# Side-chain replacements in a minibinder against a putative metal-dependent hydrolase

The starting design is a helical minibinder of 74 residues, modelled against a putative metal-dependent hydrolase from Alphaproteobacteria. All structures and binding effects described here are computed, not measured.

Target sequence: MSDTPKITPRDPGFSFAVDLPVYWHSDDPAISHFYNGLSLTFPEGERFFVDSVRHFADQITDPKLKSDVRGFAGQEAIHSREHVVYNQYLAKQGLEPEKIERLVTFGLRMGRKLPKKTQLAITCALEHYTALFAEAILENPKVMEGAHPQFANLWRWHALEESEHKAVAFDVFKAVDPGVRGYLRRIISMTLTTINFNLSALGNQIYLMKKSGELTNWRSWARSLNHLWGRDGVWRHVIKGVFSYYRPSFHPNDRDTDALVAKWRTWYAADIQSG

Starting binder sequence: LRPLFRNEDDLFDDVRDYLRYQRVDPDDRDAVRRRFRFYVEAYEYFFGLDDDDDDDDRREIDRAFDRFLRYLRR

Backbone model:
């Protein structure tokens, strides 16, 4: 616990030229719009995450966890900034993402009316989702095979940082709501989060397919289904990992990603930071 | 930035550790200043502290950087 590396933000500085392909993954609209649709949720979602953790920062006594909370907030700040740029690119492509962004903002405004411990539990659930998504992206190079390098690098960088801070919100939650009450709060929150997040992800994908005139492109939908749910599917990996969250003894570090993180830190230093 | 940073020393500790992580030459003042500015601006952007008057923001960051340099000598 106390000897893990310091969590600190990176500055990738991605820029999105207007001539980048909208169907950046495998020239496929459904696969690309799955990721494009997820990007629409991140700026406001990550603000929600930080706010929910920040509310409890004064109750944290462990100096390492206090430092990790600051690093987590810094990482999420840069995630938000980079995804705003990404989402502005989607708007310039005529996809009208602002309608989805308004729905996301509305949903999070409703979420901010919940008890603060429940907001933190929702953050813990979604951080588990992002950590599992990050594993899927980082463990299997085929996930981003066929993706334009600009977009692949953004998602890999984001995945690296999600893997680095995956335990922060959970450790804060355990400090402020331990015991059976805390357990029930987080598993109920995970169940409702699973319903809401998966429906939102699908809805965003459908909306973007409609806006690009691809709604009835059943071949693209079939390739997307295989990409997400096939043998090495990204979302198959994520959903399988959700079940472990329900164990009373669950902790995000039960999944040992240290070697994976070390590999991708080396990648960032060589391929993004130097470039 | 409260309650994340209780005082300026919390921020300066984090920036110092960031510089060490990035292996920045502490004698390269331009590189140190650039990394300090990045770190501060990341939080200011996210928490809505970045106002439209860039000249005032730049002067405040420059003053904070001078304090950071003094902090490093402690």
């Amino acid at each position: 616990m106390s000897d893990t590396p310091k969590i600190t933000p990176r500055d990738p500085g991605f820029s999105f030229a207007v001539d980048l392909p909208v169907y950046w993954h495998s020239d496929d609209p459904a696969i690309s719009h799955f990721y494009n649709g997820l990007s629409l949720t991140f700026p406001e979602g990550e603000r929600f995450f930080v706010d929910s953790v920040r509310h409890f920062a004064d109750q944290i006594t462990d100096p390492k966890l206090k430092s990790d909370v600051r690093g987590f907030a810094g990482q999420e700040a840069i995630h938000s900034r980079e995804h705003v740029v990404y989402n502005q690119y989607l708007a310039k492509q005529g996809l009208e993402p602002e309608k989805i962004e308004r729905l996301v903002t509305f949903g999070l405004r409703m979420g901010r009316k919940l008890p603060k411990k429940t907001q933190l539990a929702i953050t813990c659930a979604l951080e588990h989702y992002t950590a599992l998504f990050a594993e899927a992206i980082l463990e299997n190079p085929k996930v981003m095979e066929g993706a334009h390098p600009q977009f692949a690098n953004l998602w890999r960088w984001h995945a690296l940082e999600e893997s680095e801070h995956k335990a922060v919100a959970f450790d804060v939650f355990k400090a402020v709501d331990p015991g059976v009450r805390g357990y029930l709060r987080r598993i109920i929150s995970m169940t409702l989060t699973t319903i809401n997040f998966n429906l939102s992800a699908l809805g965003n994908q459908i909306y973007l397919m409609k806006k690009s005139g691809e709604l009835t492109n059943w071949r693209s939908w079939a390739r997307s289904l295989n990409h997400l749910w096939g043998r090495d599917g990204v979302w198959r990996h994520v959903i399988k990992g959700v079940f472990s969250y329900y164990r009373p003894s669950f902790h995000p570090n039960d999944r040992d990603t240290d070697a994976l993180v070390a590999k991708w830190r080396t990648w960032y230093a060589a391929d993004i930071q130097s470039g | 930035l409260r309650p994340l940073f209780r005082n300026e020393d919390d921020l300066f500790d984090d920036v110092r550790d960031y510089l060490r992580y990035q292996r920045v030459d502490p004698d390269d003042r331009d590189a140190v200043r650039r990394r300090f500015r990045f770190y501060v601006e990341a939080y200011e952007y996210f928490f809505g502290l970045d106002d439209d008057d860039d000249d005032d923001d730049r002067r405040e960051i420059d003053r904070a950087f001078d304090r950071f340099l003094r902090y490093l000598r402690r």

The binder's first helix lies along the target loop running from K6 to D11, with binder D14 forming salt bridges to target K6 and R70. Its second helix sets aromatic side chains against a helical target surface that includes V50, A73, A77 and I78. Its N-terminal loop reaches target R54 and R70. Each variant is built from the best design so far, the current lead, and compared with it.

## L4E

Binder L4, in the N-terminal loop, rests against target R54. Replacing it with glutamate gives a predicted loss in binding, and the starting design stays. The variant cannot be placed reliably on the target. Although glutamate could pair with arginine, this position may depend more on nonpolar contact.

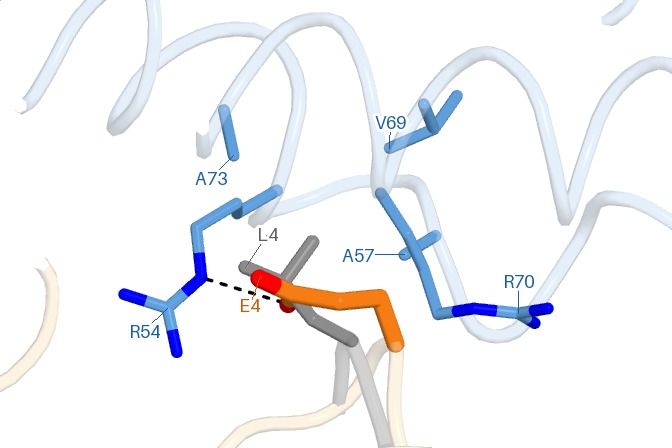
L4E is shown near target R54, V69 and R70, with the old side chain in gray, the new one in orange and target residues in blue. The close-ups each come from a single predicted structure, whose polar contacts are dashed; the text counts only contacts that most of the models share.

## Y39T

Y39, in the binder's second helix, touches target P9. Threonine here brings a predicted gain, and the variant becomes the current lead. T39 has no consistent target contact, but the binder shifts: its Y18 reaches P9, while its L4 and F5 leave the target. The benefit probably reflects this repositioning.

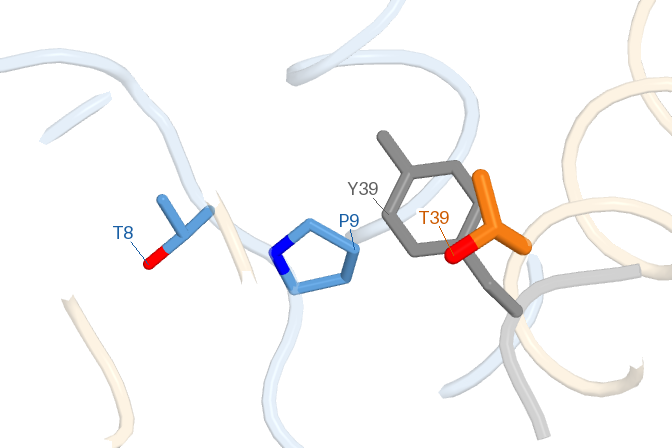
Y39T is shown with target T8 and P9.

## R35K and F38W

In the second helix, binder R35 hydrogen-bonds to the backbone of target P9, and F38 contacts target P9, D11 and I78. The paired replacements produce a large predicted loss and are dropped. No dependable pose emerges. Lysine may miss the arginine's hydrogen bond, or tryptophan may be too bulky, but their effects cannot be separated.

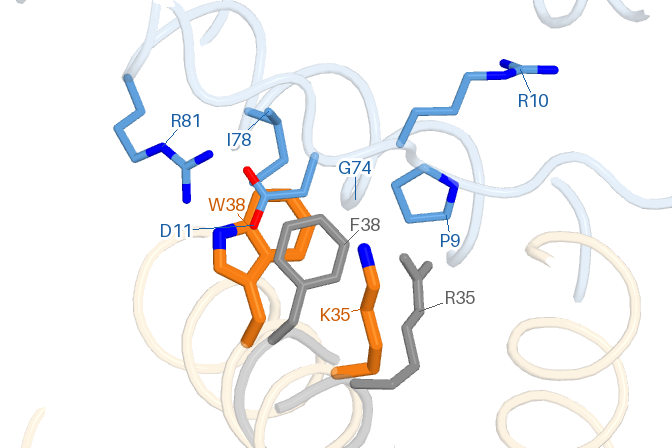
R35K and F38W are shown near target P9, D11 and I78, with the variant laid onto the earlier pose.

## Y21F

Binder Y21, in the first helix, lies against target T8. Removing its hydroxyl leads to a predicted loss, so tyrosine stays. F21 touches target T8 and R10, but the pose shifts, and target R70 loses its salt bridge with binder D10 and its hydrogen bond with Y43. The local contacts do not explain the result.

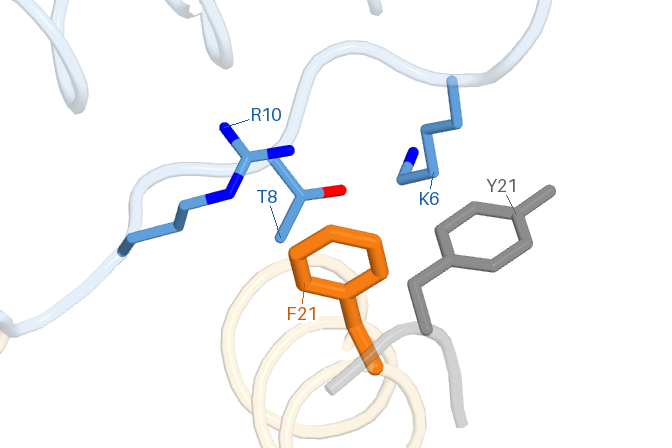
Y21F is shown with target K6, T8 and R10.

## D14M

From the first helix, binder D14 forms salt bridges with target K6 and R70. With methionine, the predicted loss is large and the lead is unchanged. The model no longer settles on a binding position. A neutral side chain cannot balance these positive charges, which suggests that the aspartate anchors the interface.

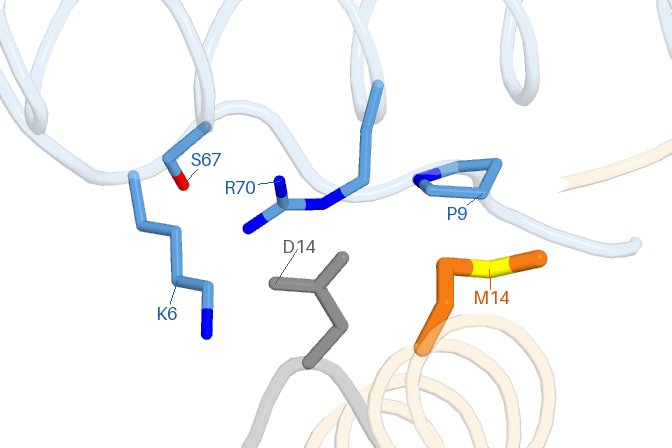
D14M is shown with target K6 and R70.

## F38W and Y45R

Binder F38 contacts target P9, D11 and I78. Y45, further along the second helix, hydrogen-bonds with target R47 and covers V50, E76, A77 and S80. This variant shows a large predicted loss and is discarded. Its pose is uncertain. Arginine may be poorly suited to a partly nonpolar patch beside R47, though the tryptophan could equally be responsible.

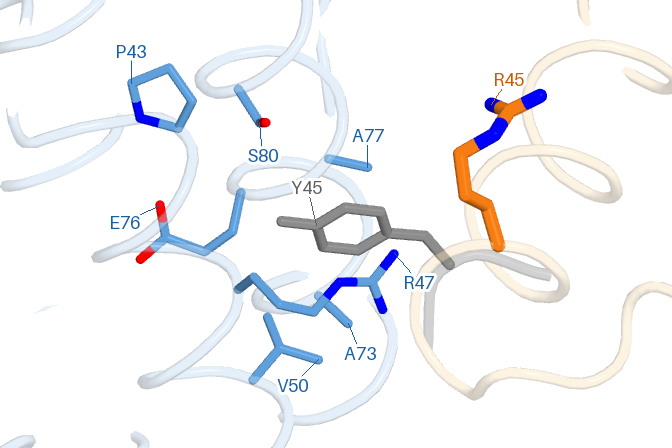
Y45R is shown near target R47, V50, E76 and A77, with the variant laid onto the earlier pose.

## F46M

Binder F46, in the second helix, contacts target V50, R54, V69 and A73. Methionine yields a predicted gain and is carried forward. The pose shifts, placing M46 against target R47, V50, E76 and A77, with a backbone hydrogen bond to R47. Binder L4 and F5 also regain contact. A flexible, unbranched nonpolar chain may fit this patch more easily than a rigid ring.

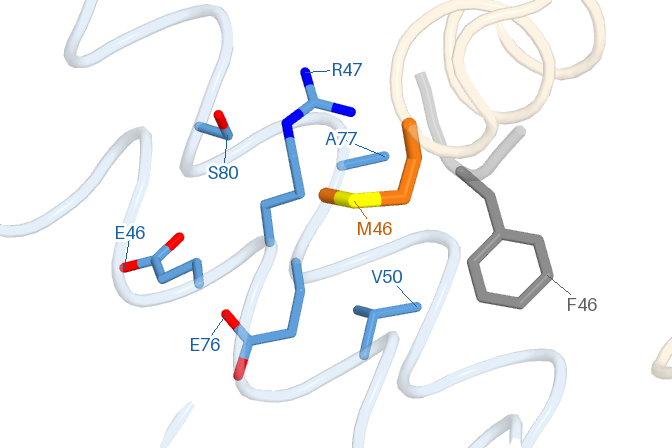
F46M is shown with target R47, V50, E76 and A77, with the old binder laid onto the new pose.

## R2G, Y18F, Y21L and T39Y

Binder R2 makes a backbone hydrogen bond to target R54. Y18 touches target K6, T8 and P9, Y21 touches K6, and T39 has no regular partner. Together the replacements give a predicted gain, and all enter the lead.

F18 now contacts target P9, R10 and D11, while L21 meets T8 and R10 and makes a backbone hydrogen bond to Q273. The restored Y39 returns to P9, G2 has no lasting contact, and binder D10 recovers its salt bridge with target R70. Better nonpolar packing along the target loop is plausible, but no single replacement can be credited.

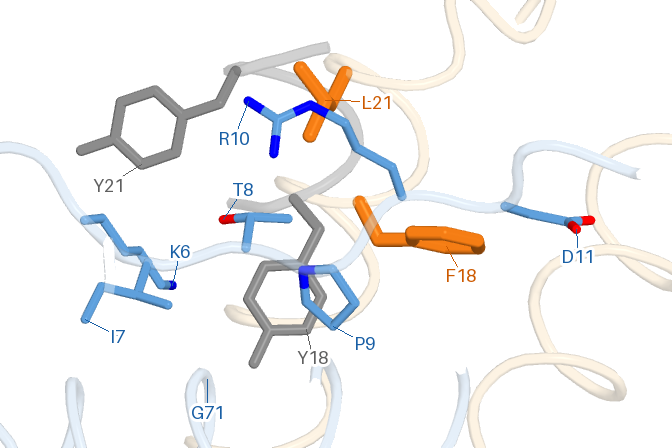
Y18F and Y21L are shown with target T8, P9, R10 and D11.

## D17E and L21R

Binder D17 forms a salt bridge with target K6, and L21 contacts target T8, R10 and Q273. Predicted binding is essentially unchanged by these replacements, and neither is kept. E17 touches K6 without the salt bridge. R21 hydrogen-bonds to the K6 backbone but approaches the like charge of target R265, so favorable and unfavorable changes may cancel.

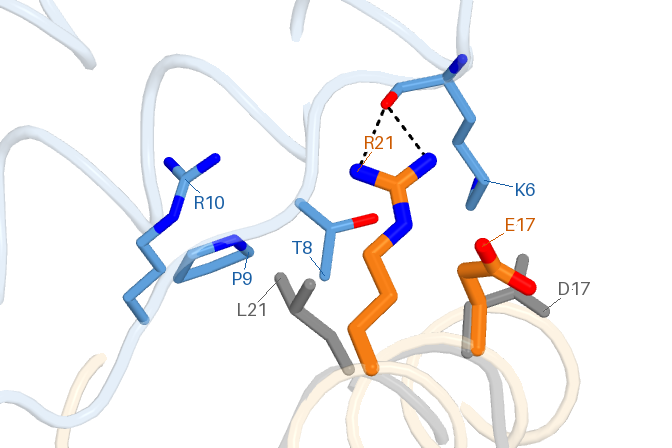
D17E and L21R are shown with target K6, T8 and R10.

## R6E and A42V

Binder R6, in the N-terminal loop, pairs with target D58. A42, in the second helix, only grazes target A77, I78 and R81. A predicted gain follows, making this variant the current lead. E6 forms a salt bridge with target K66, and the larger V42 sits against I78 and R81. The new charge pairing, the fuller packing or both may contribute.

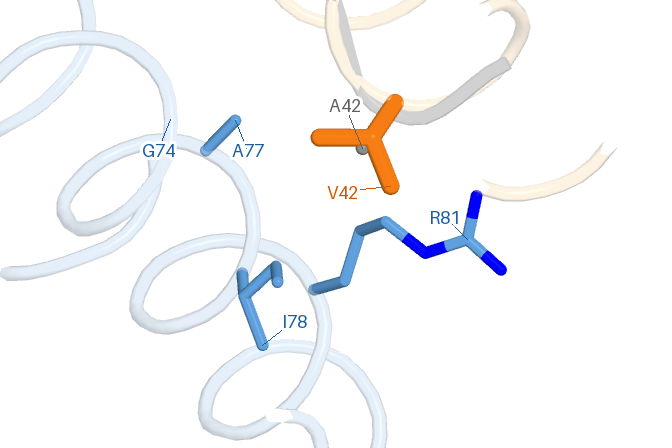
A42V is shown with target A77, I78 and R81.

## L4F, F18Y, L21P and F38W

Binder L4 contacts target R54, V69 and R70. F18 and L21 cover the target loop from T8 to D11, and F38 touches target D11 and I78. The combination incurs a large predicted loss and is set aside.

F4 and W38 actually extend their contacts, but Y18 moves to target T8, P21 gives up T8 and R10, and binder Q22 loses target D11. Proline may distort the first helix. F38W has also appeared in two earlier large predicted losses, although never alone.

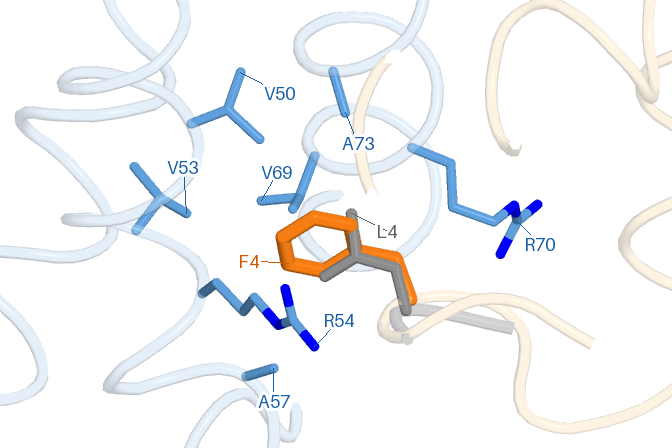
L4F is shown with target V53, R54, A57, V69, R70 and A73.

## D10E, Q22N, M46I and D66R

In the first helix, binder D10 pairs with target R70, and Q22 hydrogen-bonds to the backbone of target D11. M46 occupies the target patch around V50 and A77, while binder D66, in the third helix, has no stable target contact. The result is a predicted loss, and the lead stands.

E10 keeps the salt bridge, N22 adds a hydrogen bond to the target P9 backbone, and R66 remains unengaged. I46 moves to target R54 and A73, suggesting that a branched side chain fits the methionine site poorly, though the other replacements may matter.

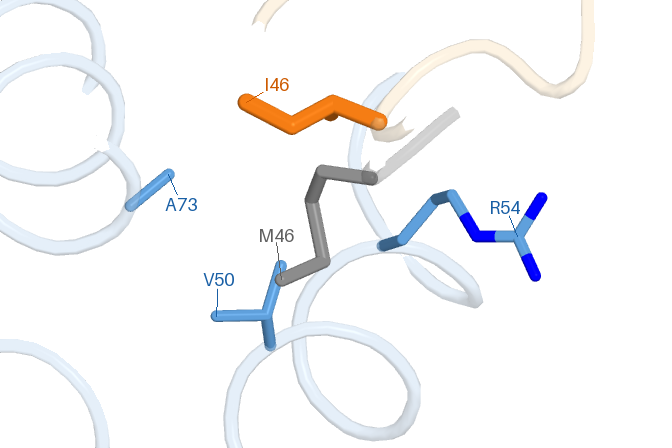
M46I is shown with target V50, R54 and A73, with the old binder laid onto the new pose.

## D17A, F18I, L21S and R23Q

Binder D17 pairs with target K6, F18 contacts target P9 and D11, and L21 and R23 both reach target Q273. These replacements register a predicted loss and are not retained. A17 cannot form the salt bridge, I18 touches T8 and P9, S21 hydrogen-bonds to T8 but leaves R10, and Q23 disengages. Reduced charge pairing and coverage of the target loop may both count.

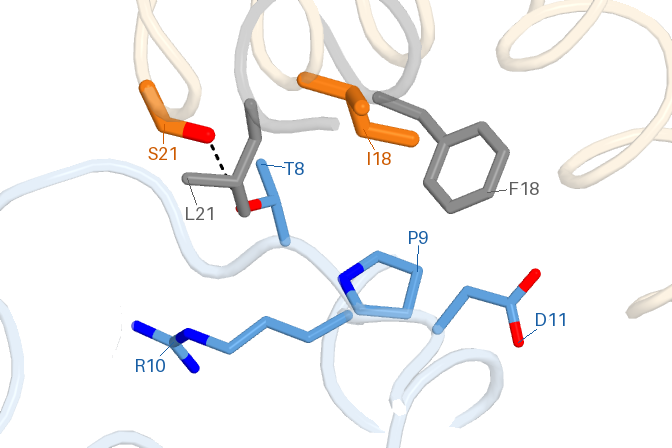
F18I and L21S are shown with target T8, P9, R10 and D11.

## L4I

Binder L4 lies against target R54, V69 and R70. Isoleucine makes no appreciable difference to predicted binding, and leucine stays. I4 touches the same residues, so the site appears to accept either aliphatic shape.

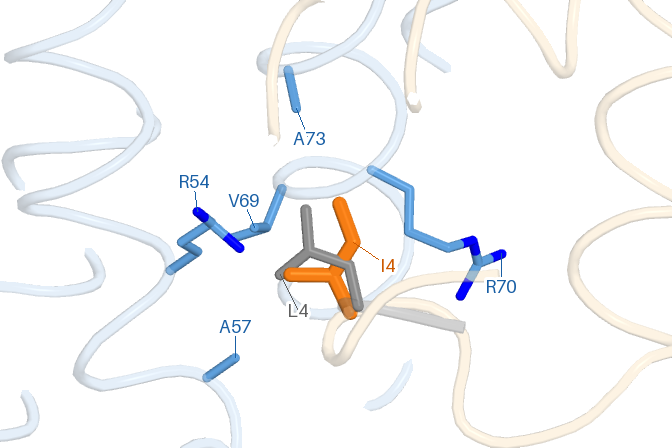
L4I is shown with target R54, V69 and R70.

## D13W, Q22N, Y39I and Y45A

Binder D13 lightly brushes target K6, Q22 hydrogen-bonds to target D11, and Y39 touches target P9. Y45 contacts target S80 and R81 and hydrogen-bonds with R47 and S80. The variant shows a predicted loss and is passed over.

W13 rests on K6 and N22 adds a hydrogen bond to the P9 backbone, but I39 leaves P9 and A45 only skims target R54. The added contacts apparently do not compensate for removing the tyrosines.

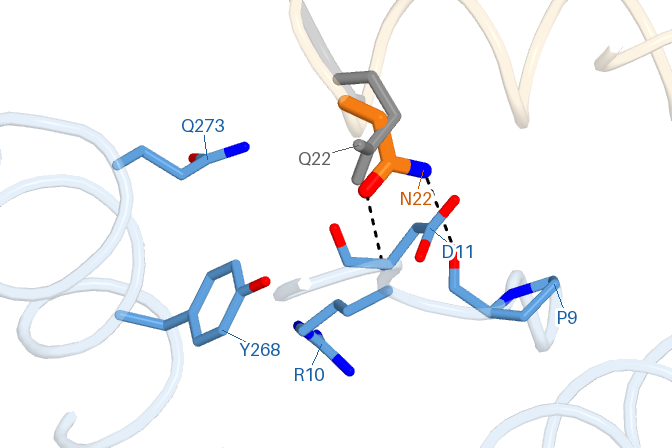
Q22N is shown with target P9, R10 and D11.

## F18Y, L21V, R23S and M46S

Binder F18 and L21 cover the target loop, R23 touches target Q273, and M46 lies against target R47, V50, E76 and A77. A large predicted loss results, leaving the lead in place.

Y18 loses target P9, V21 keeps T8 and R10, and S23 has only faint contact with Q273. S46 hydrogen-bonds to the target A73 backbone and vacates the methionine site. Lost nonpolar packing is a likely contributor, though no replacement is isolated.

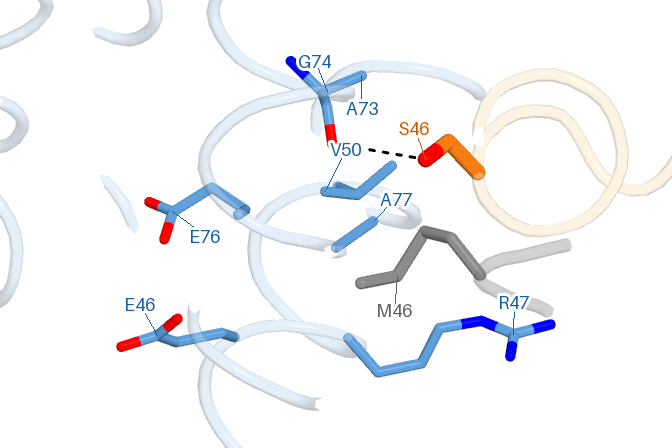
M46S is shown with target R47, V50, A73, E76 and A77.

## The final design

The best design overall is the lead established by R6E and A42V. It also carries R2G, Y18F, Y21L and F46M, with position 39 back to tyrosine. It shows a large predicted gain over the start, and its interface is modelled with confidence.

Final binder sequence: LGPLFENEDDLFDDVRDFLRLQRVDPDDRDAVRRRFRFYVEVYEYMFGLDDDDDDDDRREIDRAFDRFLRYLRR

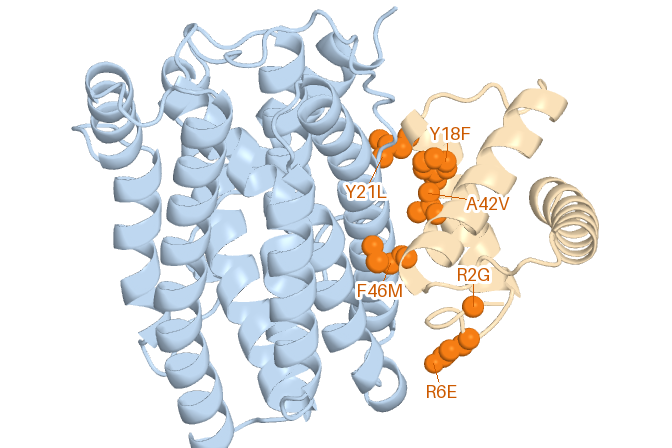
The final complex is shown with the target in pale blue, the binder in pale orange and side chains that differ from the start as orange spheres.

## What the predictions favor against this target

The predictions favor acidic side chains facing target K6, K66 and R70. The clearest case is binder D14, supported by E6, D10 and D17. They also favor nonpolar packing, with methionine at binder position 46 against target V50 and A77, and leucine or isoleucine at position 4 beside target R54 and V69.

Evidence from combined replacements is less specific. It supports binder F18 and L21 along the target loop, F38 and V42 against target I78, and Y45 beside target S80 and R81. The preference at binder position 39 seems to depend on its surroundings.

The predictions argue against methionine in place of binder D14 and glutamate at position 4. More tentatively, they disfavor tryptophan at 38, proline at 21, isoleucine or serine at 46, and removal of the ring at 45. Extra contacts from a bulkier side chain do not by themselves ensure a predicted gain.